# Design review: an antibody Fv against a VRR-NUC domain-containing protein

The target is a VRR-NUC domain-containing protein: MQTRRKRSLSKKTEDITECSPGTGKPLPSEHEEQCAFVSSFRKAFPGVRIIAVPNGGWRDIRTAARLKAEGVCRGVPDLFIPEWGLWIEMKRQKGGAVSDAQKDWLEYLDGIGYGAVVCCGAAEAMNAVLAWREAVKDGCLSIRLG

The starting Fv, numbered sequentially along each chain: VH: QVQLQQSDAELVKPGASVKISCKASGYNLTYFSIHWVKQKPEQGLEWIGYIKIQIDDTKYNEKFKGKATLTADKSSSTAYMQLNSLTSEDSAVYFCKMNAAGYWGQGTTLTVSS VL: DIVMTQSQKFMSTSLGNRVSVTCKASQNIDSILAWFQQKPGQSPKTLIYSASNRYSGVPDRFTGSGSGTDFTLTINNVQSEDLAEYFCQQLRNPPYTFGGGTKLEIK

The predicted pose of the binder on its target:
């Protein structure tokens, strides 16, 4: 399901990094990649919870102010796995951009001890969670919620 | 426990360049941030910068811009720090660290001597 | 740049005692501070992240506290293996600066 957006990003983003070179084939959307990953994750790790953070686009000033007052923040990563302390920003395989707000959140989360990764497609997201799970099990990363 | 393996100690002449590597045995560093830290005897620790390997995003302490260049090779899962135009002030132990508050590498001693 | 100050460069204690290492930030860093232990001839080892959370494998006798600008690492029941230098690092704003270190000696 495509949410729209209106979004004409008028600011100049000089940090945009593409995740992969193009192919010739149409690639799944970010939404399709996130859905595929969540489905694969739930099959691979039954009983490990994963939640999505609603990062809706702008509508109008009143709606944005209400959502902000309720705690919605721009740039928060798309997915969180509480048991592993891992935040995931989902991007499509090619052409996905990481905004300055997203980079700020990733840096903040890293600084307070969470995992904070950008994943370009569902397959990469599975690889990332496997790497993180092994690091947590081996004591490389210590996450305590609470 | 995880070991961040750094390249061996270096003895170099002033004006040279050196490239220090950082790799985790058995882990793919692509999905972590790698921080670099300088420790001089009796002067403590200085943060140099980080690289997020997956998106090739770097941030530097302004003091080290032009001195240090952080890169990575995704295929070998290895992070690198290059130090240029070396002087005796660059003689130090350099550490990589996996994430902001994670594991530290064993350190690489750099000696710049005429 | 945020200056991190550890006012005591040296501390001396006996086995079994409690010691507190302090770290002060020149501006608010919330709770985004880590503590590291560096034993002689070794690389640093993470003890505490986010001011109060123990890293995996760190004994319960190490506790971290504080927020804002004033932070404390407390070592209860000091053991001989705690002979080390202790550093704080703020991780709130780059450059991510360290304190000058506190060397703990065991009498």
């Amino acid at each position: 399901m495509q949410t729209r957006r209106k979004r004409s990003l008028s600011k100049k983003t000089e940090d945009i990094t593409e995740c992969s070179p193009g192919t010739g084939k149409p690639l799944p959307s970010e939404h399709e990649e996130q859905c595929a990953f969540v489905s694969s994750f739930r099959k691979a790790f039954p009983g490990v919870r994963i939640i999505a953070v609603p990062n809706g686009g702008w509508r109008d000033i009143r709606t944005a102010a209400r959502l902000k007052a309720e705690g919605v923040c721009r740039g928060v990563p798309d997915l969180f796995i509480p048991e592993w302390g891992l935040w995931i920003e989902m991007k499509r395989q090619k052409g996905g951009a990481v905004s300055d707000a997203q980079k700020d959140w990733l840096e903040y989360l890293d600084g307070i001890g969470y995992g904070a990764v950008v994943c370009c497609g569902a397959a990469e997201a599975m690889n990332a969670v496997l790497a993180w799970r092994e690091a947590v099990k081996d004591g490389c990363l210590s996450i305590r919620l609470g | 426990q995880v070991q961040l393996q750094q390249s061996d100690a270096e003895l170099v002449k002033p004006g040279a360049s050196v490239k220090i590597s950082c790799k985790a045995s058995g882990y793919n560093l692509t999905y972590f941030s790698i921080h670099w830290v300088k420790q001089k005897p009796e002067q403590g620790l200085e943060w140099i910068g980080y690289i997020k390997i997956q998106i090739d995003d770097t941030k530097y302490n302004e003091k080290f811009k032009g001195k240090a260049t952080l890169t990575a090779d995704k295929s070998s899962s290895t992070a690198y720090m290059q130090l240029n135009s070396l002087t005796s002030e660059d003689s130090a132990v350099y550490f990589c660290k996996m994430n902001a508050a994670g594991y530290w590498g064993q350190g690489t001693t750099l000696t710049v001597s005429s | 740049d945020i200056v991190m100050t550890q006012s005591q460069k040296f501390m001396s204690t006996s086995l079994g005692n409690r010691v507190s290492v302090t770290c002060k930030a020149s501006q608010n860093i919330d709770s985004i501070l880590a503590w590291f232990q560096q034993k002689p001839g070794q690389s640093p080892k993470t003890l505490i992240y986010s001011a109060s959370n123990r890293y995996s494998g760190v004994p319960d006798r190490f506790t971290g506290s504080g927020s804002g600008t004033d932070f404390t690492l407390t070592i209860n029941n000091v053991q001989s293996e705690d002979l080390a230098e202790y550093f704080c690092q703020q991780l709130r704003n780059p450059p991510y600066t360290f304190g000058g270190g506190t060397k703990l000696e065991i009498k």

All structures and binding effects described here are computed predictions, not measurements.

## Step 1: VH Y31S/S33K

In this binder, VH Y31S/S33K is predicted to reduce binding sharply. VH Tyr31, in CDR-H1, lies against target Glu124, Asn127 and Ala128, a helical surface that serine hardly reaches. VH Ser33 hydrogen-bonds to target Asp110, whereas lysine only grazes it and forms no salt bridge despite its charge.

Hydrogen bonds from VH Gln54 to target Glu124 and from the VH Ala100 backbone to target Asp110 also disappear. Either mutation could be responsible, and the starting design remains the running best.

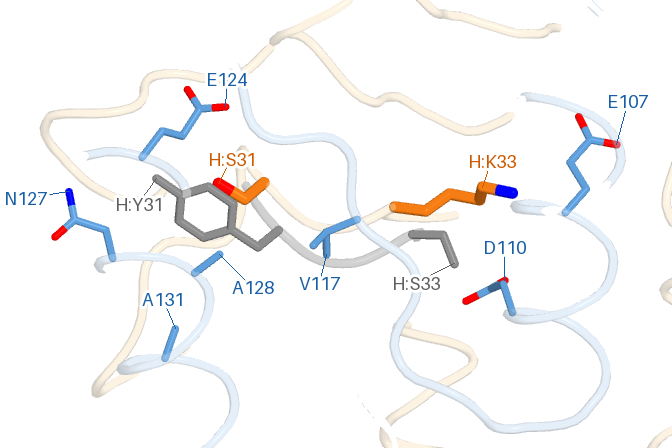
VH Y31S/S33K near target Asp110, Glu124 and Ala128, with old side chains gray, new ones orange and target residues blue. Dashes in these pictures mark polar contacts in a single prediction; some don't hold up in repeat predictions, and the text doesn't count them.

## Step 2: VH Q54N/D57W

The predicted affinity conferred by VH Q54N/D57W exceeds that of the running best. In CDR-H2, VH Gln54 bonds to target Glu124, while the shorter asparagine bonds to the backbone of target Val118. VH Trp57 gives up the aspartate's salt bridge to target Lys103 but rests against both that lysine and target Leu106.

VH Lys52 gains a hydrogen bond to the target Ala116 backbone, though VH Ser33 and VL Tyr96 lose their bonds to the target. Added nonpolar burial may outweigh the polar losses, but neither mutation can be credited alone. Both carry forward.

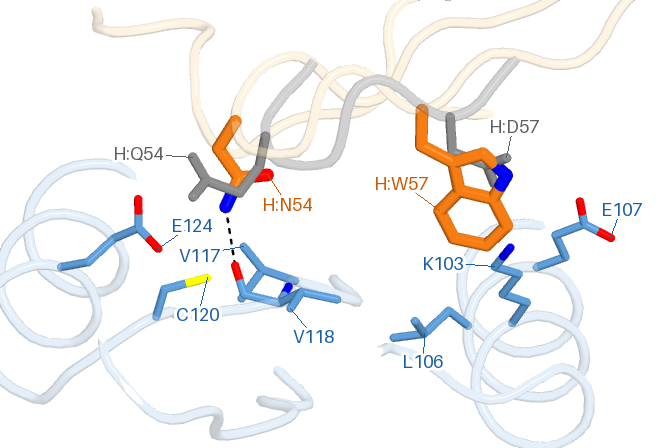
VH Q54N/D57W with target Lys103, Leu106, Val118 and Glu124.

## Step 3: VH Y27H/S33L

From what the model says, VH Y27H/S33L likely has little effect on binding. VH His27 reproduces the tyrosine's packing along target Glu134, Ala135 and Asp138, as well as its hydrogen bond to the aspartate, so a smaller polar ring seems sufficient. VH Leu33 makes fuller contact with target Asp110 than serine does, without a net benefit for the pair. Neither is kept.

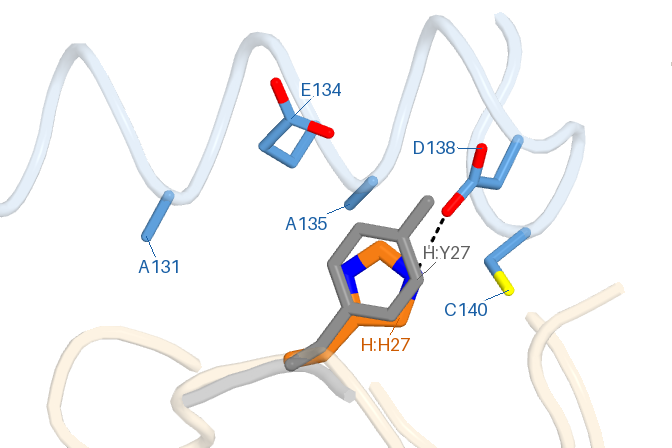
VH Y27H beside target Glu134, Ala135 and Asp138.

## Step 4: VH A100K and VL I32A

The predicted change in binding for VH A100K with VL I32A is a decrease. In CDR-H3, VH Lys100 gains a salt bridge to target Glu107, but target Asp110 loses its hydrogen bonds to that position's backbone and to VH His35. In CDR-L1, VL Ile32 covers target Tyr108, Gly111 and Ile112, whereas alanine only brushes the glycine. The new charge pair apparently cannot repay these losses, and the running best stands.

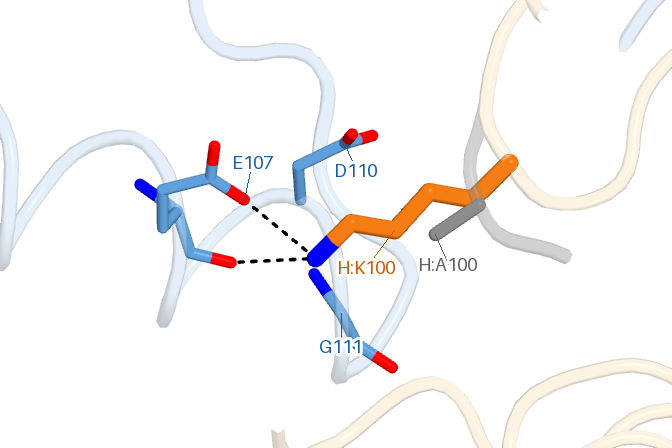
VH A100K with target Glu107, Asp110 and Gly111.

## Step 5: VH N54S/N99S

Engineered into the running best, VH N54S/N99S loosens predicted binding to the target. VH Ser54 retains the hydrogen bond to the target Val118 backbone. VH Asn99 only skims target Asp110, Trp132 and Leu141, and serine skims just the aspartate. VH Tyr31 also loses its packing against target Val117. These small changes do not clearly explain the decline, and both mutations are dropped.

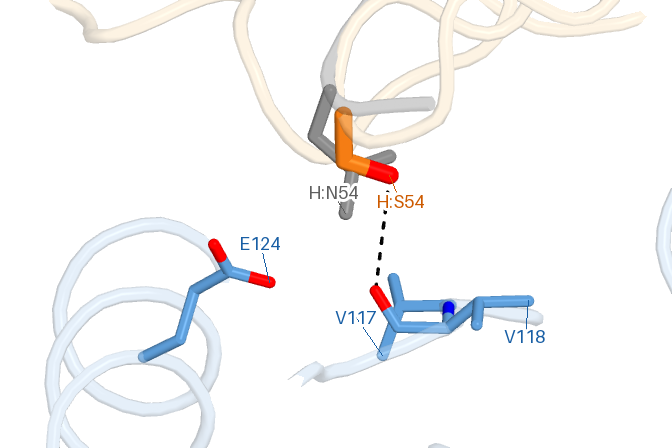
VH N54S near target Val117, Val118 and Glu124.

## Step 6: VH N28S/N54S and VL I32P

VH N28S/N54S with VL I32P is expected to leave complex formation largely unaffected. VH Ser28, like asparagine, hardly meets target Ala131, and VH Ser54 again holds the target Val118 backbone. VL Pro32 keeps contact with target Ile112 but gives up Tyr108 and Gly111. New packing elsewhere, including VH Ile55 against target Val98, may compensate.

Nothing carries forward. Since VH N54S is tolerated here, VH N99S becomes the likelier cause of the decline in step 5, although neither is tested alone.

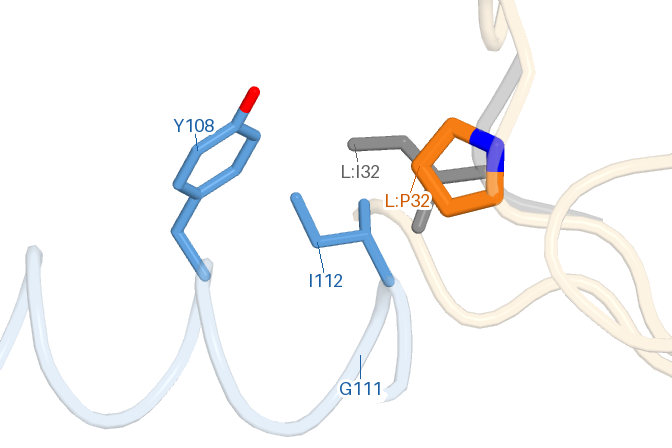
VL I32P with target Tyr108, Gly111 and Ile112.

## Step 7: VH Y27R/Y50W/I55L

In this binder, VH Y27R/Y50W/I55L reduces modelled binding. VH Arg27 forms a salt bridge to target Asp138 but loses the ring's contact with target Glu134. VH Trp50 still lies against target Glu107, without the tyrosine's hydrogen bond, and VH Leu55 meets target Val118 as isoleucine does. The lost packing and missing hydroxyl are both plausible costs. The running best is unchanged.

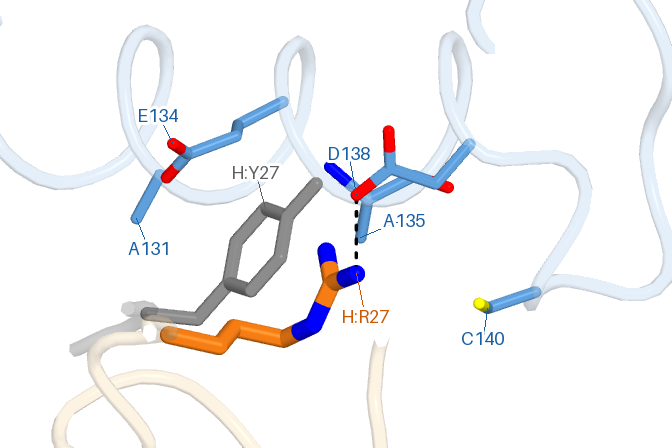
VH Y27R beside target Glu134, Ala135 and Asp138.

## Step 8: VL Y49K

The computed affinity conferred by VL Y49K roughly equals that of the running best. The framework residue VL Tyr49 lies across target Ile112, Gly113 and Ser142 and bonds to the serine's backbone. Lysine gives up the packing but bonds to the backbones of both target Gly113 and Ser142. The exchange appears even, and tyrosine stays.

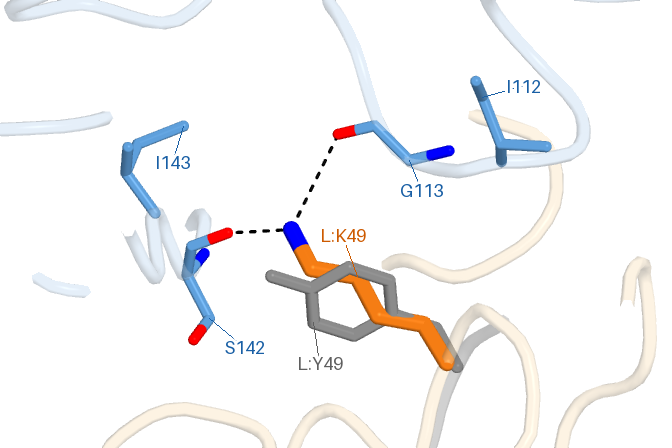
VL Y49K with target Ile112, Gly113 and Ser142.

## Step 9: VH S33F

According to the model, VH S33F likely enhances binding. Where serine scarcely reaches target Asp110, phenylalanine settles against both Asp110 and Leu106 of the target. VH Trp57 also gains contact with target Glu107.

The ring probably fills space that serine leaves open. Neither lysine nor leucine, each tried earlier alongside another mutation, packs against target Leu106, suggesting that shape and reach matter. VH Phe33 joins the running best.

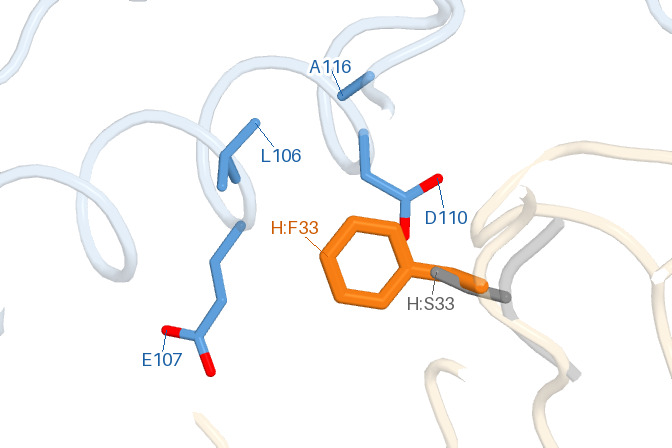
VH S33F among target Leu106, Glu107, Asp110 and Ala116.

## Step 10: VH Y31R/K59L/A100W

For VH Y31R/K59L/A100W, the computed change in binding is a large decrease. VH Arg31 gains a salt bridge to target Glu124 but loses the tyrosine's contact with target Asn127. VH Leu59 cannot replace the lysine's salt bridge to target Glu107. VH Trp100 lies against target Trp132 and Ala135, giving up alanine's backbone bond to target Asp110, and the binder shifts on the target. No single cause can be separated out, and all three are discarded.

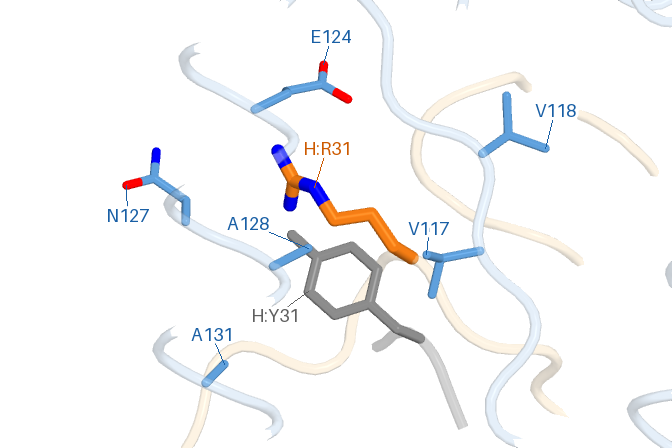
VH Y31R with target Val117, Glu124, Asn127 and Ala128.

## Step 11: VH N28W/A100Y and VL S56Q

Built into the running best, VH N28W/A100Y with VL S56Q roughly preserves predicted binding. VH Trp28 turns a glancing contact into packing against target Ala131 and Ala135. VH Tyr100 leaves target Asp110 for Tyr114, Gly115, Trp132 and Leu141, hydrogen-bonding to the tryptophan. VL Gln56 loses the serine's contact with target Ser142.

The binder again shifts, and VH Asn99 now bonds to target Asp110. Gains and losses seem to cancel, so none of these mutations is adopted.

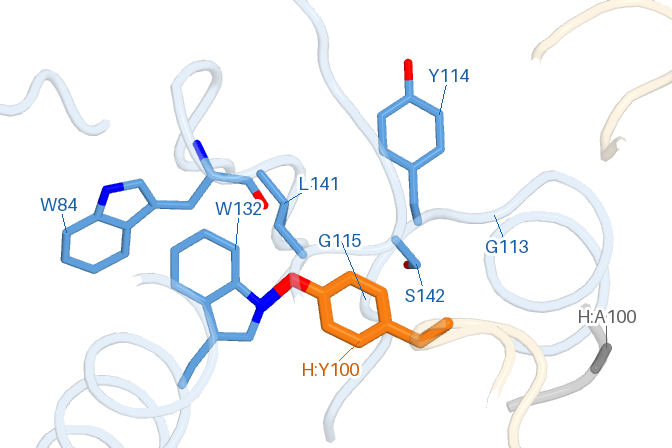
VH A100Y near target Tyr114, Trp132 and Leu141, with the old binder overlaid on the new pose.

## Step 12: VH N28D and VL I29V

In the model, VH N28D with VL I29V likely leaves complex formation unaffected. VH Asp28 sits at the fringe of target Ala131, as asparagine does, and neither residue at VL position 29 makes lasting contact with the target. This fits conservative changes outside the core of the interface. The running best stands.

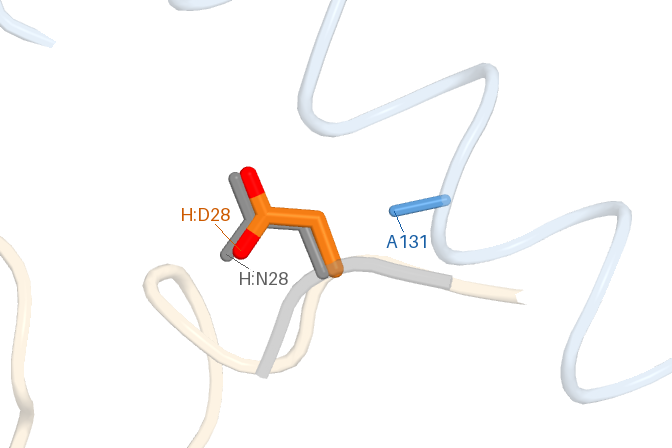
VH N28D beside target Ala131.

## Step 13: VL S50K/R54S/S56G

In this binder, VL S50K/R54S/S56G does not appreciably alter predicted binding. In CDR-L2, VL Lys50 replaces a hydrogen bond to the target Ile112 backbone with packing against that residue. VL position 54 stays marginal to target Ser142, and VL Gly56 keeps only a faint contact where serine packs. These positions appear tolerant, and the mutations are not retained.

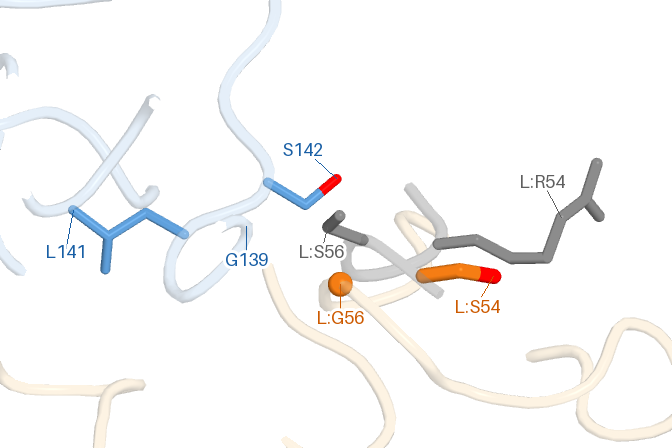
VL R54S/S56G near target Gly139, Leu141 and Ser142.

## Step 14: VH N28D/K52L and VL I29V

The modelled affinity conferred by VH N28D/K52L with VL I29V exceeds that of the running best. The other two mutations are neutral together in step 12, which points to VH K52L, at least in their company.

Leucine loses the lysine's bond to the target Ala116 backbone and only brushes target Ala116 and Val118, so its own contacts do not explain the gain. Removing a partly buried charge may help, as may adjustments elsewhere: VH Ile55 meets target Val98 and VH Tyr103 bonds to the target Ala135 backbone, although VH Trp57 leaves target Leu106 and Glu107. All three mutations carry forward.

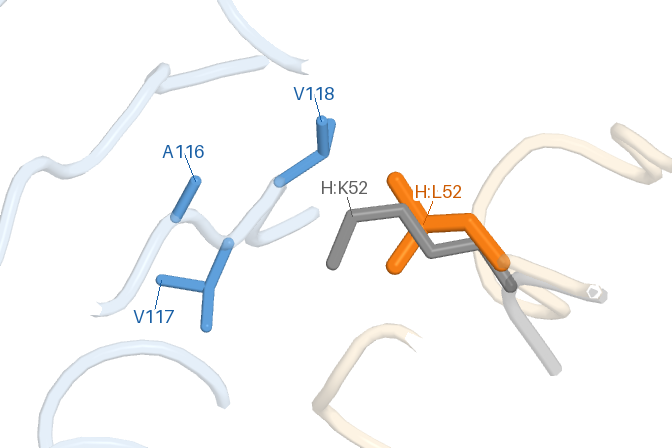
VH K52L with target Ala116, Val117 and Val118.

## The design with VH N28D/S33F/K52L/Q54N/D57W and VL I29V

The overall best combines steps 2, 9 and 14 and is predicted to bind far better than the starting design, with a confidently modelled interface.

Its sequence: VH: QVQLQQSDAELVKPGASVKISCKASGYDLTYFFIHWVKQKPEQGLEWIGYILINIDWTKYNEKFKGKATLTADKSSSTAYMQLNSLTSEDSAVYFCKMNAAGYWGQGTTLTVSS VL: DIVMTQSQKFMSTSLGNRVSVTCKASQNVDSILAWFQQKPGQSPKTLIYSASNRYSGVPDRFTGSGSGTDFTLTINNVQSEDLAEYFCQQLRNPPYTFGGGTKLEIK

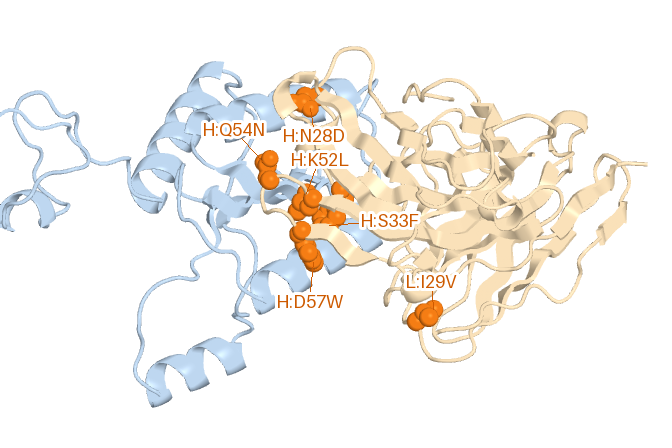
The whole final complex, with the target pale blue, the binder pale orange and side chains that differ from the start as orange spheres.

## What this target wants from a binder

Along the target helix from Lys103 to Ile112, the predictions favor aromatic packing beside polar partners for the acidic residues. The clearest case is VH Phe33 against target Leu106 and Asp110. VH His35 and the VH Ala100 backbone bond to that aspartate, while VH Tyr50 and Lys59 engage target Glu107. VH Trp57 and VL Ile32 supply nonpolar cover at either end.

At the target strand around Val118, they favor uncharged residues: VH Leu52, VH Ile55 and a short hydrogen-bonding side chain at VH position 54. The aromatic VH Tyr27, Tyr31, Phe32 and Tyr103 cover the target helix from Glu124 to Ala135. VH position 28 and VL positions 49, 50, 54 and 56 appear more permissive.

The predictions argue against combinations that shrink VH Tyr31 to serine or VL Ile32 to alanine, or that trade established packing and hydrogen bonds for a new salt bridge. Bulky residues at VH position 100 also call for caution: every such variant loses that position's backbone bond to target Asp110, and none improves predicted binding.